Client: What is the target?

Consultant: A methyltransferase from Salinispora arenicola, possibly just one domain of it.

Client: Its sequence is: MAGAVLDVYDFSGFGTVVDVGGGHGMLVRSILRANPGVRGTVYDLPHVVATVRDEVAASDLADRCQVVGGDFFVEVPEGGDAYVLKSVIHDWNDERSLTILRNVHRVMPADGRLLIVEPVVLPTRSLSPRPI

My starting design, a 90-residue minibinder, is: QLRLRVRIFVYPPPEDEELWALLVLLASQLSLFEEARERVERPEFREEYEEIRERFERILRNPGAEVPPEELEELRERIRRFARRVRRSR

The two are predicted to dock like this:
Amino acid sequence: MAGAVLDVYDFSGFGTVVDVGGGHGMLVRSILRANPGVRGTVYDLPHVVATVRDEVAASDLADRCQVVGGDFFVEVPEGGDAYVLKSVIHDWNDERSLTILRNVHRVMPADGRLLIVEPVVLPTRSLSPRPI
Amino acid sequence: QLRLRVRIFVYPPPEDEELWALLVLLASQLSLFEEARERVERPEFREEYEEIRERFERILRNPGAEVPPEELEELRERIRRFARRVRRSR
């Protein structure tokens, strides 16, 4: 998953990447390992990130990766110039998805970017990959 | 045989929070139907999908205040109705 993301997008131009609903932070931690000049934030519910905090603190990313607990239906942390939603929007109804997106918009700087990351499983005959 | 691929959609923030949020949501919903488009065999479903997609793409090319919120809500409701029709026809 993370390798596939890094194959199609260059994160080296961002200062701070915030992984909103990032779980154990596997994506943003991989982004940071591939891009030494980039800082990252893993953001998820407090109980989800409790173990991630120890893992990051014990890792080579401790100086560049923050772990923040919160509820993205309430707020999203400030300070990113890239915000990533990987497999988040599909989990919620329209109204809840809009709440998440509004919260991201409220903290994005004018030159920031939201990245929606969608994994796609493609059989050889049934689907063709087509970006919007 | 299955292949894992990744699509990444990148959105700058227009000034209008509600417009931006709705456009991002609609893009995500249309991306799901794009993957299913080749399996939709009934001509009326294909025609409806393409009308919705063309309308959405025009909005994306000209984001901001020039699109009244009522038109975006109508488009959202049209997409929701279309999705229900496709599910019921399976």
């Amino acid at each position: 998953m993370a390798g596939a993301v890094l194959d199609v997008y260059d994160f080296s131009g961002f200062g701070t990447v915030v992984d909103v609903g990032g779980g154990h932070g596997m994506l943003v931690r991989s982004i940071l390992r591939a891009n030494p000049g980039v800082r990252g934030t893993v953001y998820d519910l407090p109980h989800v990130v409790a173990t991630v905090r120890d893992e990051v603190a014990a890792s080579d990313l401790a100086d560049r990766c923050q772990v923040v607990g919160g509820d993205f239906f309430v707020e999203v942390p400030e300070g990113g110039d890239a915000y990533v939603l990987k497999s988040v929007i599909h989990d919620w109804n329209d109204e809840r998805s809009l709440t998440i997106l509004r919260n991201v918009h409220r903290v994005m700087p004018a030159d920031g970017r939201l990245l929606i990351v969608e994994p796609v499983v493609l059989p050889t005959r049934s689907l063709s990959p087509r970006p919007i | 045989q299955l292949r894992l691929r990744v699509r990444i959609f990148v959105y700058p923030p227009p000034e209008d929070e509600e417009l931006w949020a709705l456009l991002v949501l609609l893009a995500s919903q249309l991306s799901l139907f794009e993957e299913a488009r080749e399996r939709v065999e009934r001509p009326e479903f294909r025609e409806e999908y393409e009308e919705i997609r063309e309308r959405f793409e025009r909005i994306l090319r000209n984001p901001g205040a020039e699109v009244p919120p009522e038109e975006l809500e109508e488009l959202r409701e049209r997409i929701r109705r279309f999705a229900r029709r496709v599910r019921r026809s399976r």

Where does it sit?

Consultant: Its first strand pairs with the target strand around L114 to V120, and its first helix lies against target H90 to R106. All structures and outcomes here come from computation, with nothing measured at the bench.

Client: The first round is L2Q. Binder L2, in strand 1, rests on target V121 and P123. What affinity change is expected?

Consultant: None to speak of. Q2 finds no stable partner, and binder R3 loses its backbone hydrogen bond to target L122, so this end seems to contribute little in this pose. We keep the starting design.

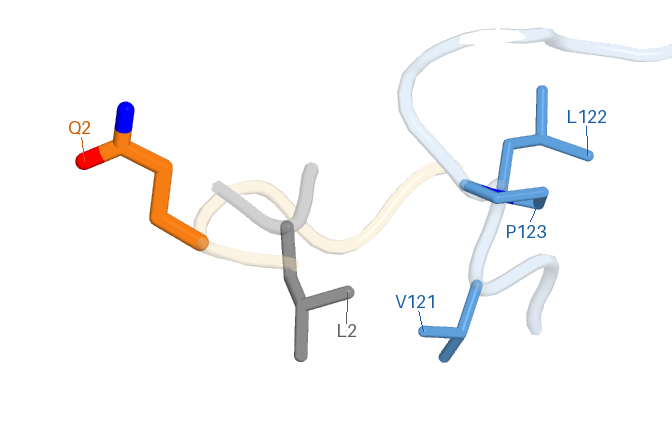
L2Q beside target V121, L122 and P123, with the old side chain gray, the new one orange and target residues blue. These views use one predicted model apiece and draw its polar contacts as dashes; a bond that most other predictions lack is treated as absent in the text.

Client: Strand residue F9 lies against target I116 and hydrogen-bonds to its backbone. Is the F9E variant a weaker or stronger partner?

Consultant: Stronger, by prediction, and it becomes the best design so far. E9 keeps the backbone bond without the side-chain packing, while binder L22 gains contact with target L98. The ring appears dispensable, though the gain has no clear explanation.

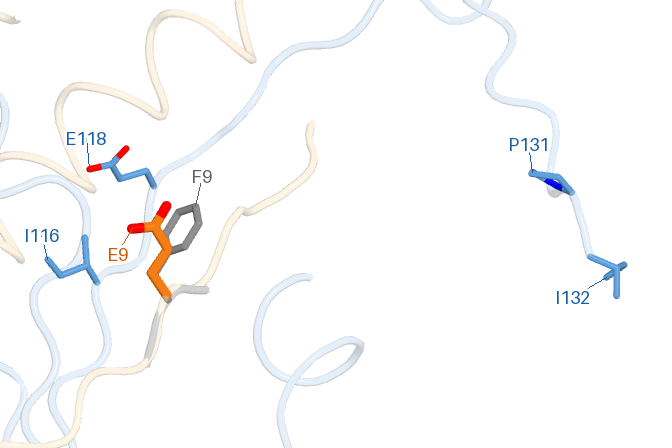
F9E with target I116, E118, P131 and I132.

Client: L2 touches target V121. In helix 1, E17 meets target R102 and H105 and forms a salt bridge with R106, while S28 hydrogen-bonds to target H90. Would I regret ordering L2A+E17D+S28K?

Consultant: Probably; predicted binding gets much worse. A2 only grazes the target, and D17 loses the bridge, perhaps being too short. K28 reaches target I89, W92 and D94, but the combination still loses, and no single substitution can be blamed.

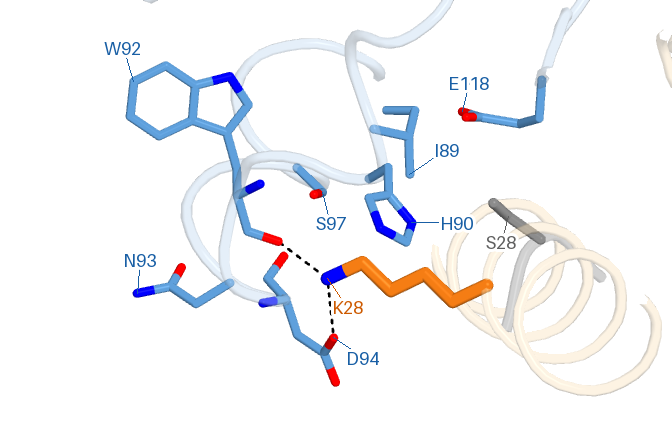
S28K with target I89, H90, W92, D94 and neighbours.

Client: Strand residue I8 nestles against target V5, V8, L115 and V117. S28 bonds to target H90, and R76, in helix 3, pairs with target D94. What does I8V+S28K+R76E do to complex formation?

Consultant: It is predicted to be strongly disfavoured. The model cannot place the binder reliably, so there are no new contacts to read. A smaller hydrophobe, a bulky lysine or an acid facing target D94 could each contribute.

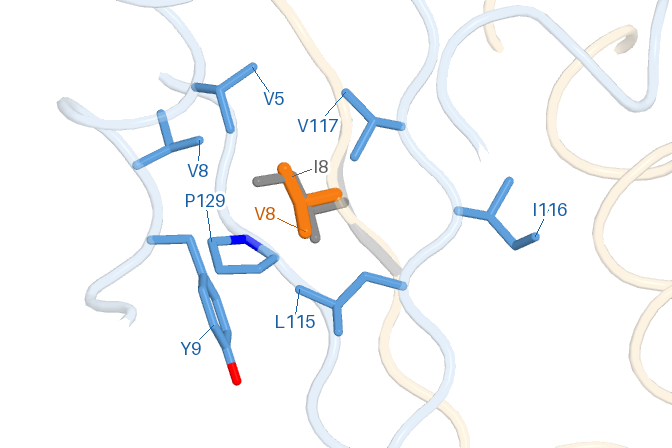
I8V with target V5, V8, L115, V117 and neighbours.

Client: P12, in the loop after strand 1, touches target R113, and helix residue E35 touches target V120. How does P12G+E35N stack up against the best design so far?

Consultant: Ahead in predicted binding, so both carry forward. G12 skims target G112 and R113, and N35 stays on V120. A freer loop or one less charge beside a valine might help; this round cannot separate them.

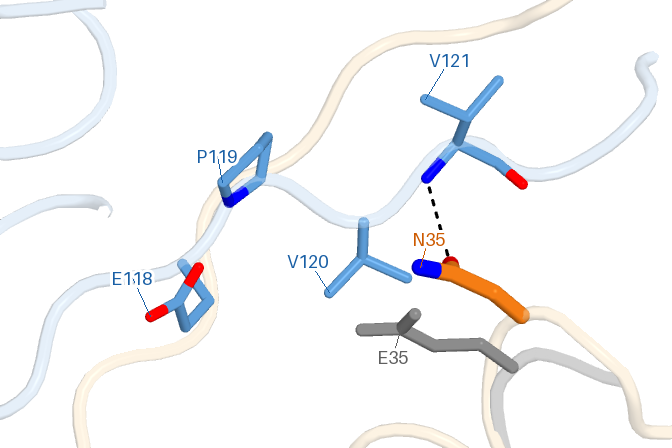
E35N with target E118, P119, V120 and V121.

Client: Strand residue L4 only brushes target P119, V120 and V121. Would L4E strengthen the grip?

Consultant: No, the modelled grip weakens sharply. E4 makes similarly faint contact, and binder Y11 loses its packing on target L114. The contacts explain little, but a charge probably suits these nonpolar surroundings poorly.

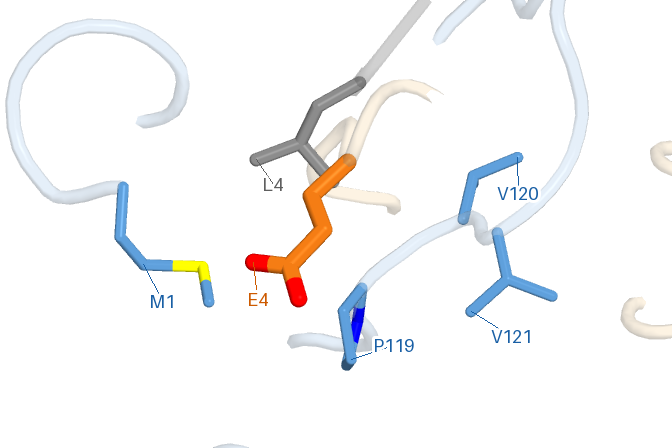
L4E with target M1, P119, V120 and V121.

Client: E17 still meets target R102, H105 and R106, and N35 touches target V120. What affinity change is expected for E17Y+N35Y?

Consultant: A large decrease, with no trustworthy placement of the binder. Tyrosine cannot form the salt bridge to target R106, and either ring might crowd the interface.

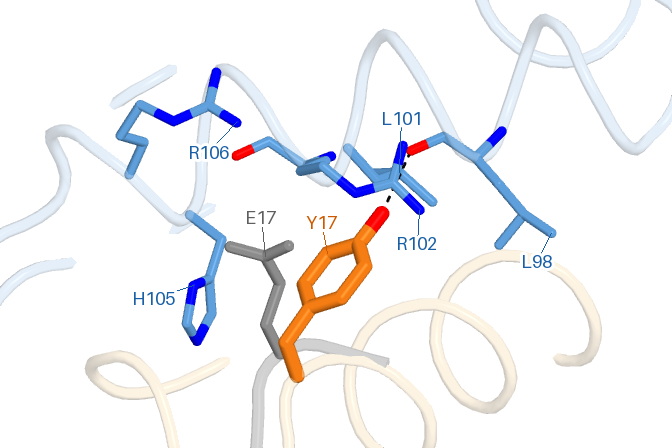
E17Y with target R102, H105, R106 and neighbours.

Client: L2 touches target V121, strand residue R7 bonds to the backbone of target E118, and E77, in helix 3, has no steady partner. Is L2Y+R7Q+E77R a weaker or stronger binder?

Consultant: Stronger, the predictions suggest, and all three stay. The pose shifts: binder R3 replaces R5 in pairing with target V120. Y2 meets target A4, V5 and P119, Q7 makes backbone bonds to target I116 and R130, and R77 remains unengaged. The new strand alignment may explain the gain, but no single substitution can claim it.

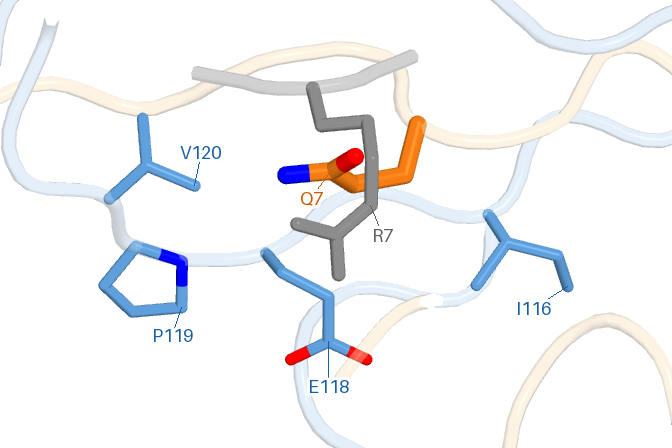
R7Q with target I116, E118, P119 and V120.

Client: Strand residue Y11 now lies on target R113 and P131 and bonds to the I132 backbone. In helix 1, L23 grazes target I132, and E34 grazes target L127 and R130. Would I regret Y11S+L23Y+E34M?

Consultant: Probably; computed binding gets worse. Y23 reaches target P131 and M34 reaches L127, but S11 retains only R113, and binder Q7 loses its bond to target R130. The strand's looser hold on the target's tail may outweigh the additions.

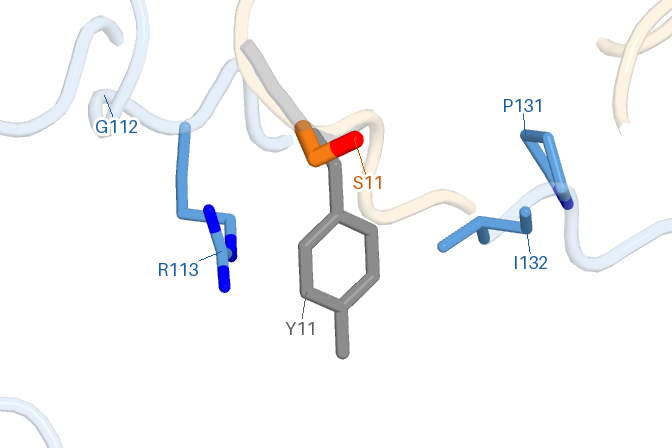
Y11S with target G112, R113, P131 and I132.

Client: Helix residue L32 leans on target H90. How would L32R affect complex formation?

Consultant: It is predicted to be essentially unaffected, so we keep leucine. R32 also leans on target H90, its long aliphatic stem presumably doing the same job.

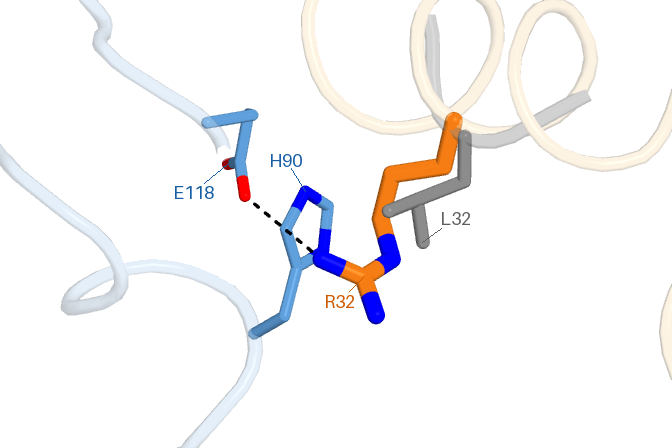
L32R with target H90 and E118.

Client: Loop residue G12 now makes a backbone bond with target G112. How does G12L compare with the best design so far?

Consultant: Behind it in predicted binding. L12 touches target A110 but gives up that bond, and binder Y2 and L4 lose contact with target A4. Glycine may permit a turn that other residues adopt less easily.

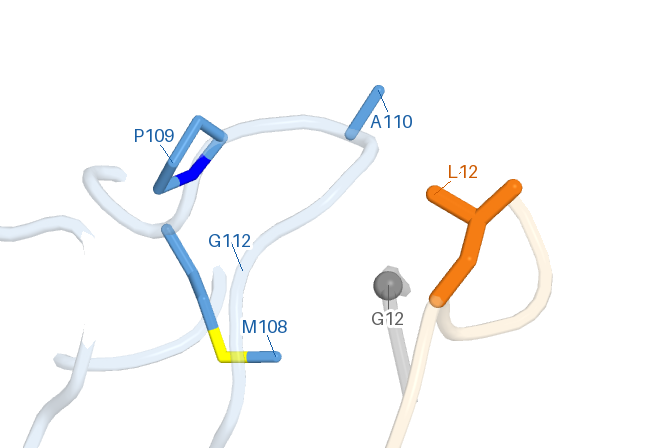
G12L with target M108, P109, A110 and G112.

Client: Strand residue R3 bonds to the backbone of target V120 and touches L122. Would R3E tighten the grip?

Consultant: Yes, predicted binding strengthens, and we adopt it. E3 keeps both contacts and adds target A4. Binder Q1 gains a backbone bond to target L122, while Y2 trades target A4 and V5 for V120 and V121. No salt bridge appears at E3, so a better-seated strand end may be the reason.

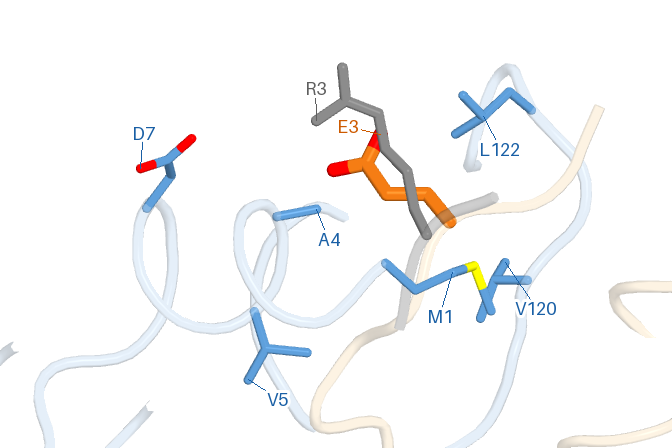
R3E with target A4, V120, L122 and neighbours.

Client: I8 now pairs with target I116 and packs against both it and I132. Y11 holds target R113, P131 and I132. What affinity change is expected for I8V+Y11T?

Consultant: A large decrease. V8 keeps target I116 but loses I132, and T11 keeps only R113. Both smaller side chains let go of the target's tail, which plausibly accounts for it.

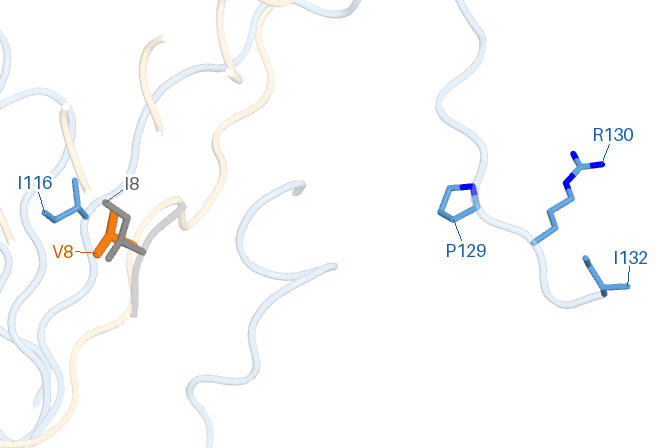
I8V with target I116, P129, R130 and I132.

Client: Helix residue S28 now sits lightly against target I89, H90 and I116. Does S28T make a weaker or stronger partner?

Consultant: Weaker, as modelled. T28 presses on target I89, while binder N35 loses its hydrogen bond and packing with target V121. The extra methyl may nudge the helix out of place.

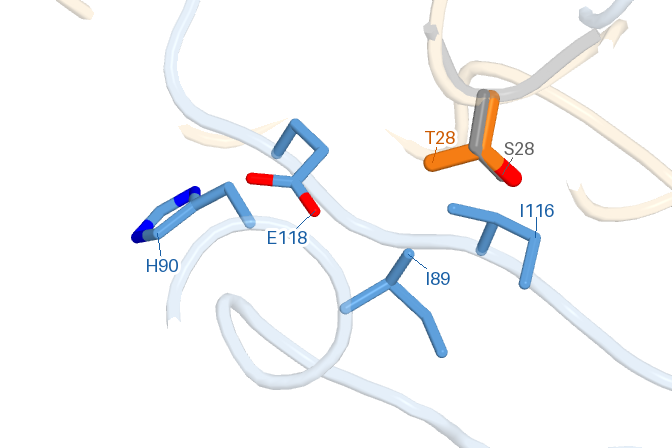
S28T with target I89, H90, I116 and E118.

Client: With I8 on target I116 and I132, and S28 near target I89, H90 and I116, would I regret ordering I8V+S28T?

Consultant: Probably; predicted binding gets much worse. V8 keeps its partners and T28 packs against target I89 and I116, but binder Y11 loses target P131, and N35 again loses V121. The drop exceeds that for S28T alone, suggesting that valine carries its own cost.

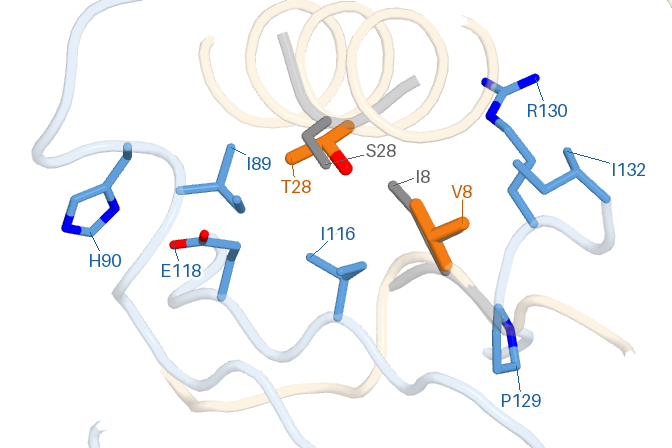
I8V+S28T with target I89, H90, I116, I132 and neighbours.

Client: Y2 covers target P119, V120 and V121. What would Y2L do to complex formation?

Consultant: It is predicted to change little, so tyrosine stays. L2 covers the same residues, suggesting that either ring or aliphatic chain suits this nonpolar patch.

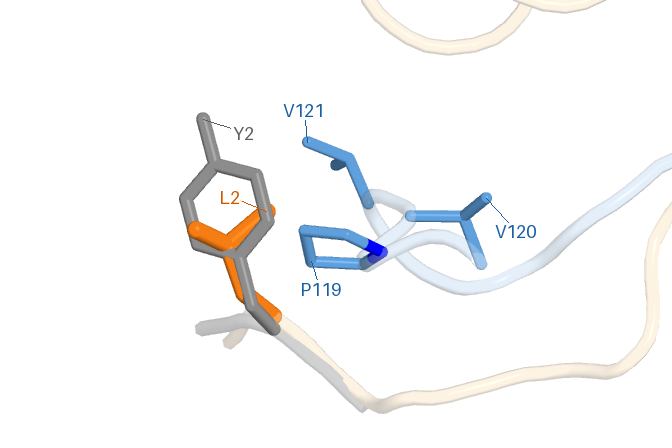
Y2L with target P119, V120 and V121.

Client: L4 now sits among target M1, V5, K86, V117, E118 and P119, with a backbone bond to V5. I8 holds target I116 and I132. How does L4E+I8V stack up?

Consultant: Far behind in predicted binding. E4 has no lasting contact, and the strand slips toward its starting alignment, with binder V8 against target V8, L115 and V117. Burying an acid in that largely nonpolar pocket is probably costly, though valine may share the blame.

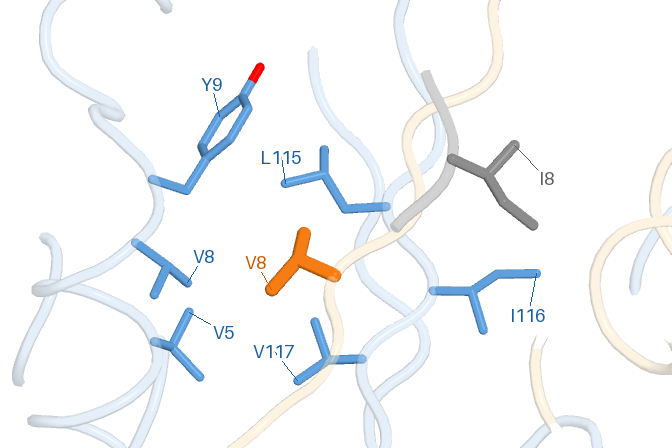
I8V, with the old binder laid onto the new pose, beside target V8, L115, V117 and neighbours.

Client: Which design is best overall?

Consultant: The one carrying L2Y+R3E+R7Q+F9E+P12G+E35N+E77R. Its interface is confidently modelled, and its predicted binding is far better than the starting design's.

Its sequence is: QYELRVQIEVYGPPEDEELWALLVLLASQLSLFENARERVERPEFREEYEEIRERFERILRNPGAEVPPEELEELRRRIRRFARRVRRSR

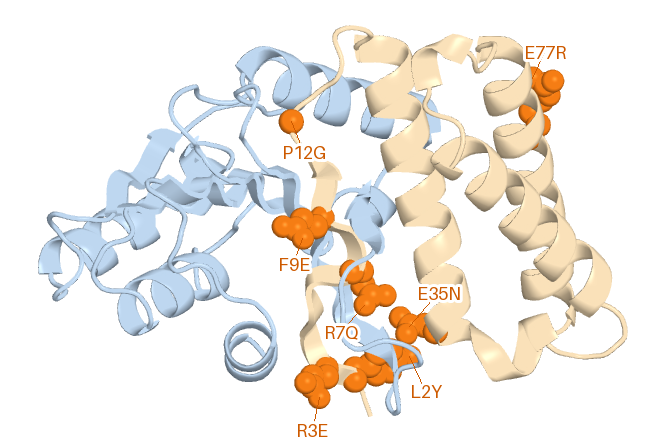
The final complex, with the target pale blue, the binder pale orange and side chains that differ from the start as orange spheres.

Client: So what does this target want from a binder?

Consultant: The predictions favour a strand that pairs with target L114 to L122 and also holds the tail, R130 to I132. On that binder strand, they favour leucine at 4, isoleucine at 8 and tyrosine at 11, with tyrosine or leucine at 2. Glutamate suits 3 and also 9, where it ends up forming a salt bridge with target R113. Glycine suits the turn at 12.

On the binder's helices, small serine is preferred at 28, while 32 accepts leucine or arginine. N35 bonds to the target backbone. E17 and E18 meet target R106 and R102, and R76 and R80 meet target D94. W20 and V24 cover target L101, though neither was varied.

The predictions argue against an acid at 4, leucine at 12 and extra bulk at 28. Shrinking 8 or 11, or replacing E17 or R76, also looks risky, although those substitutions were only tried in combinations.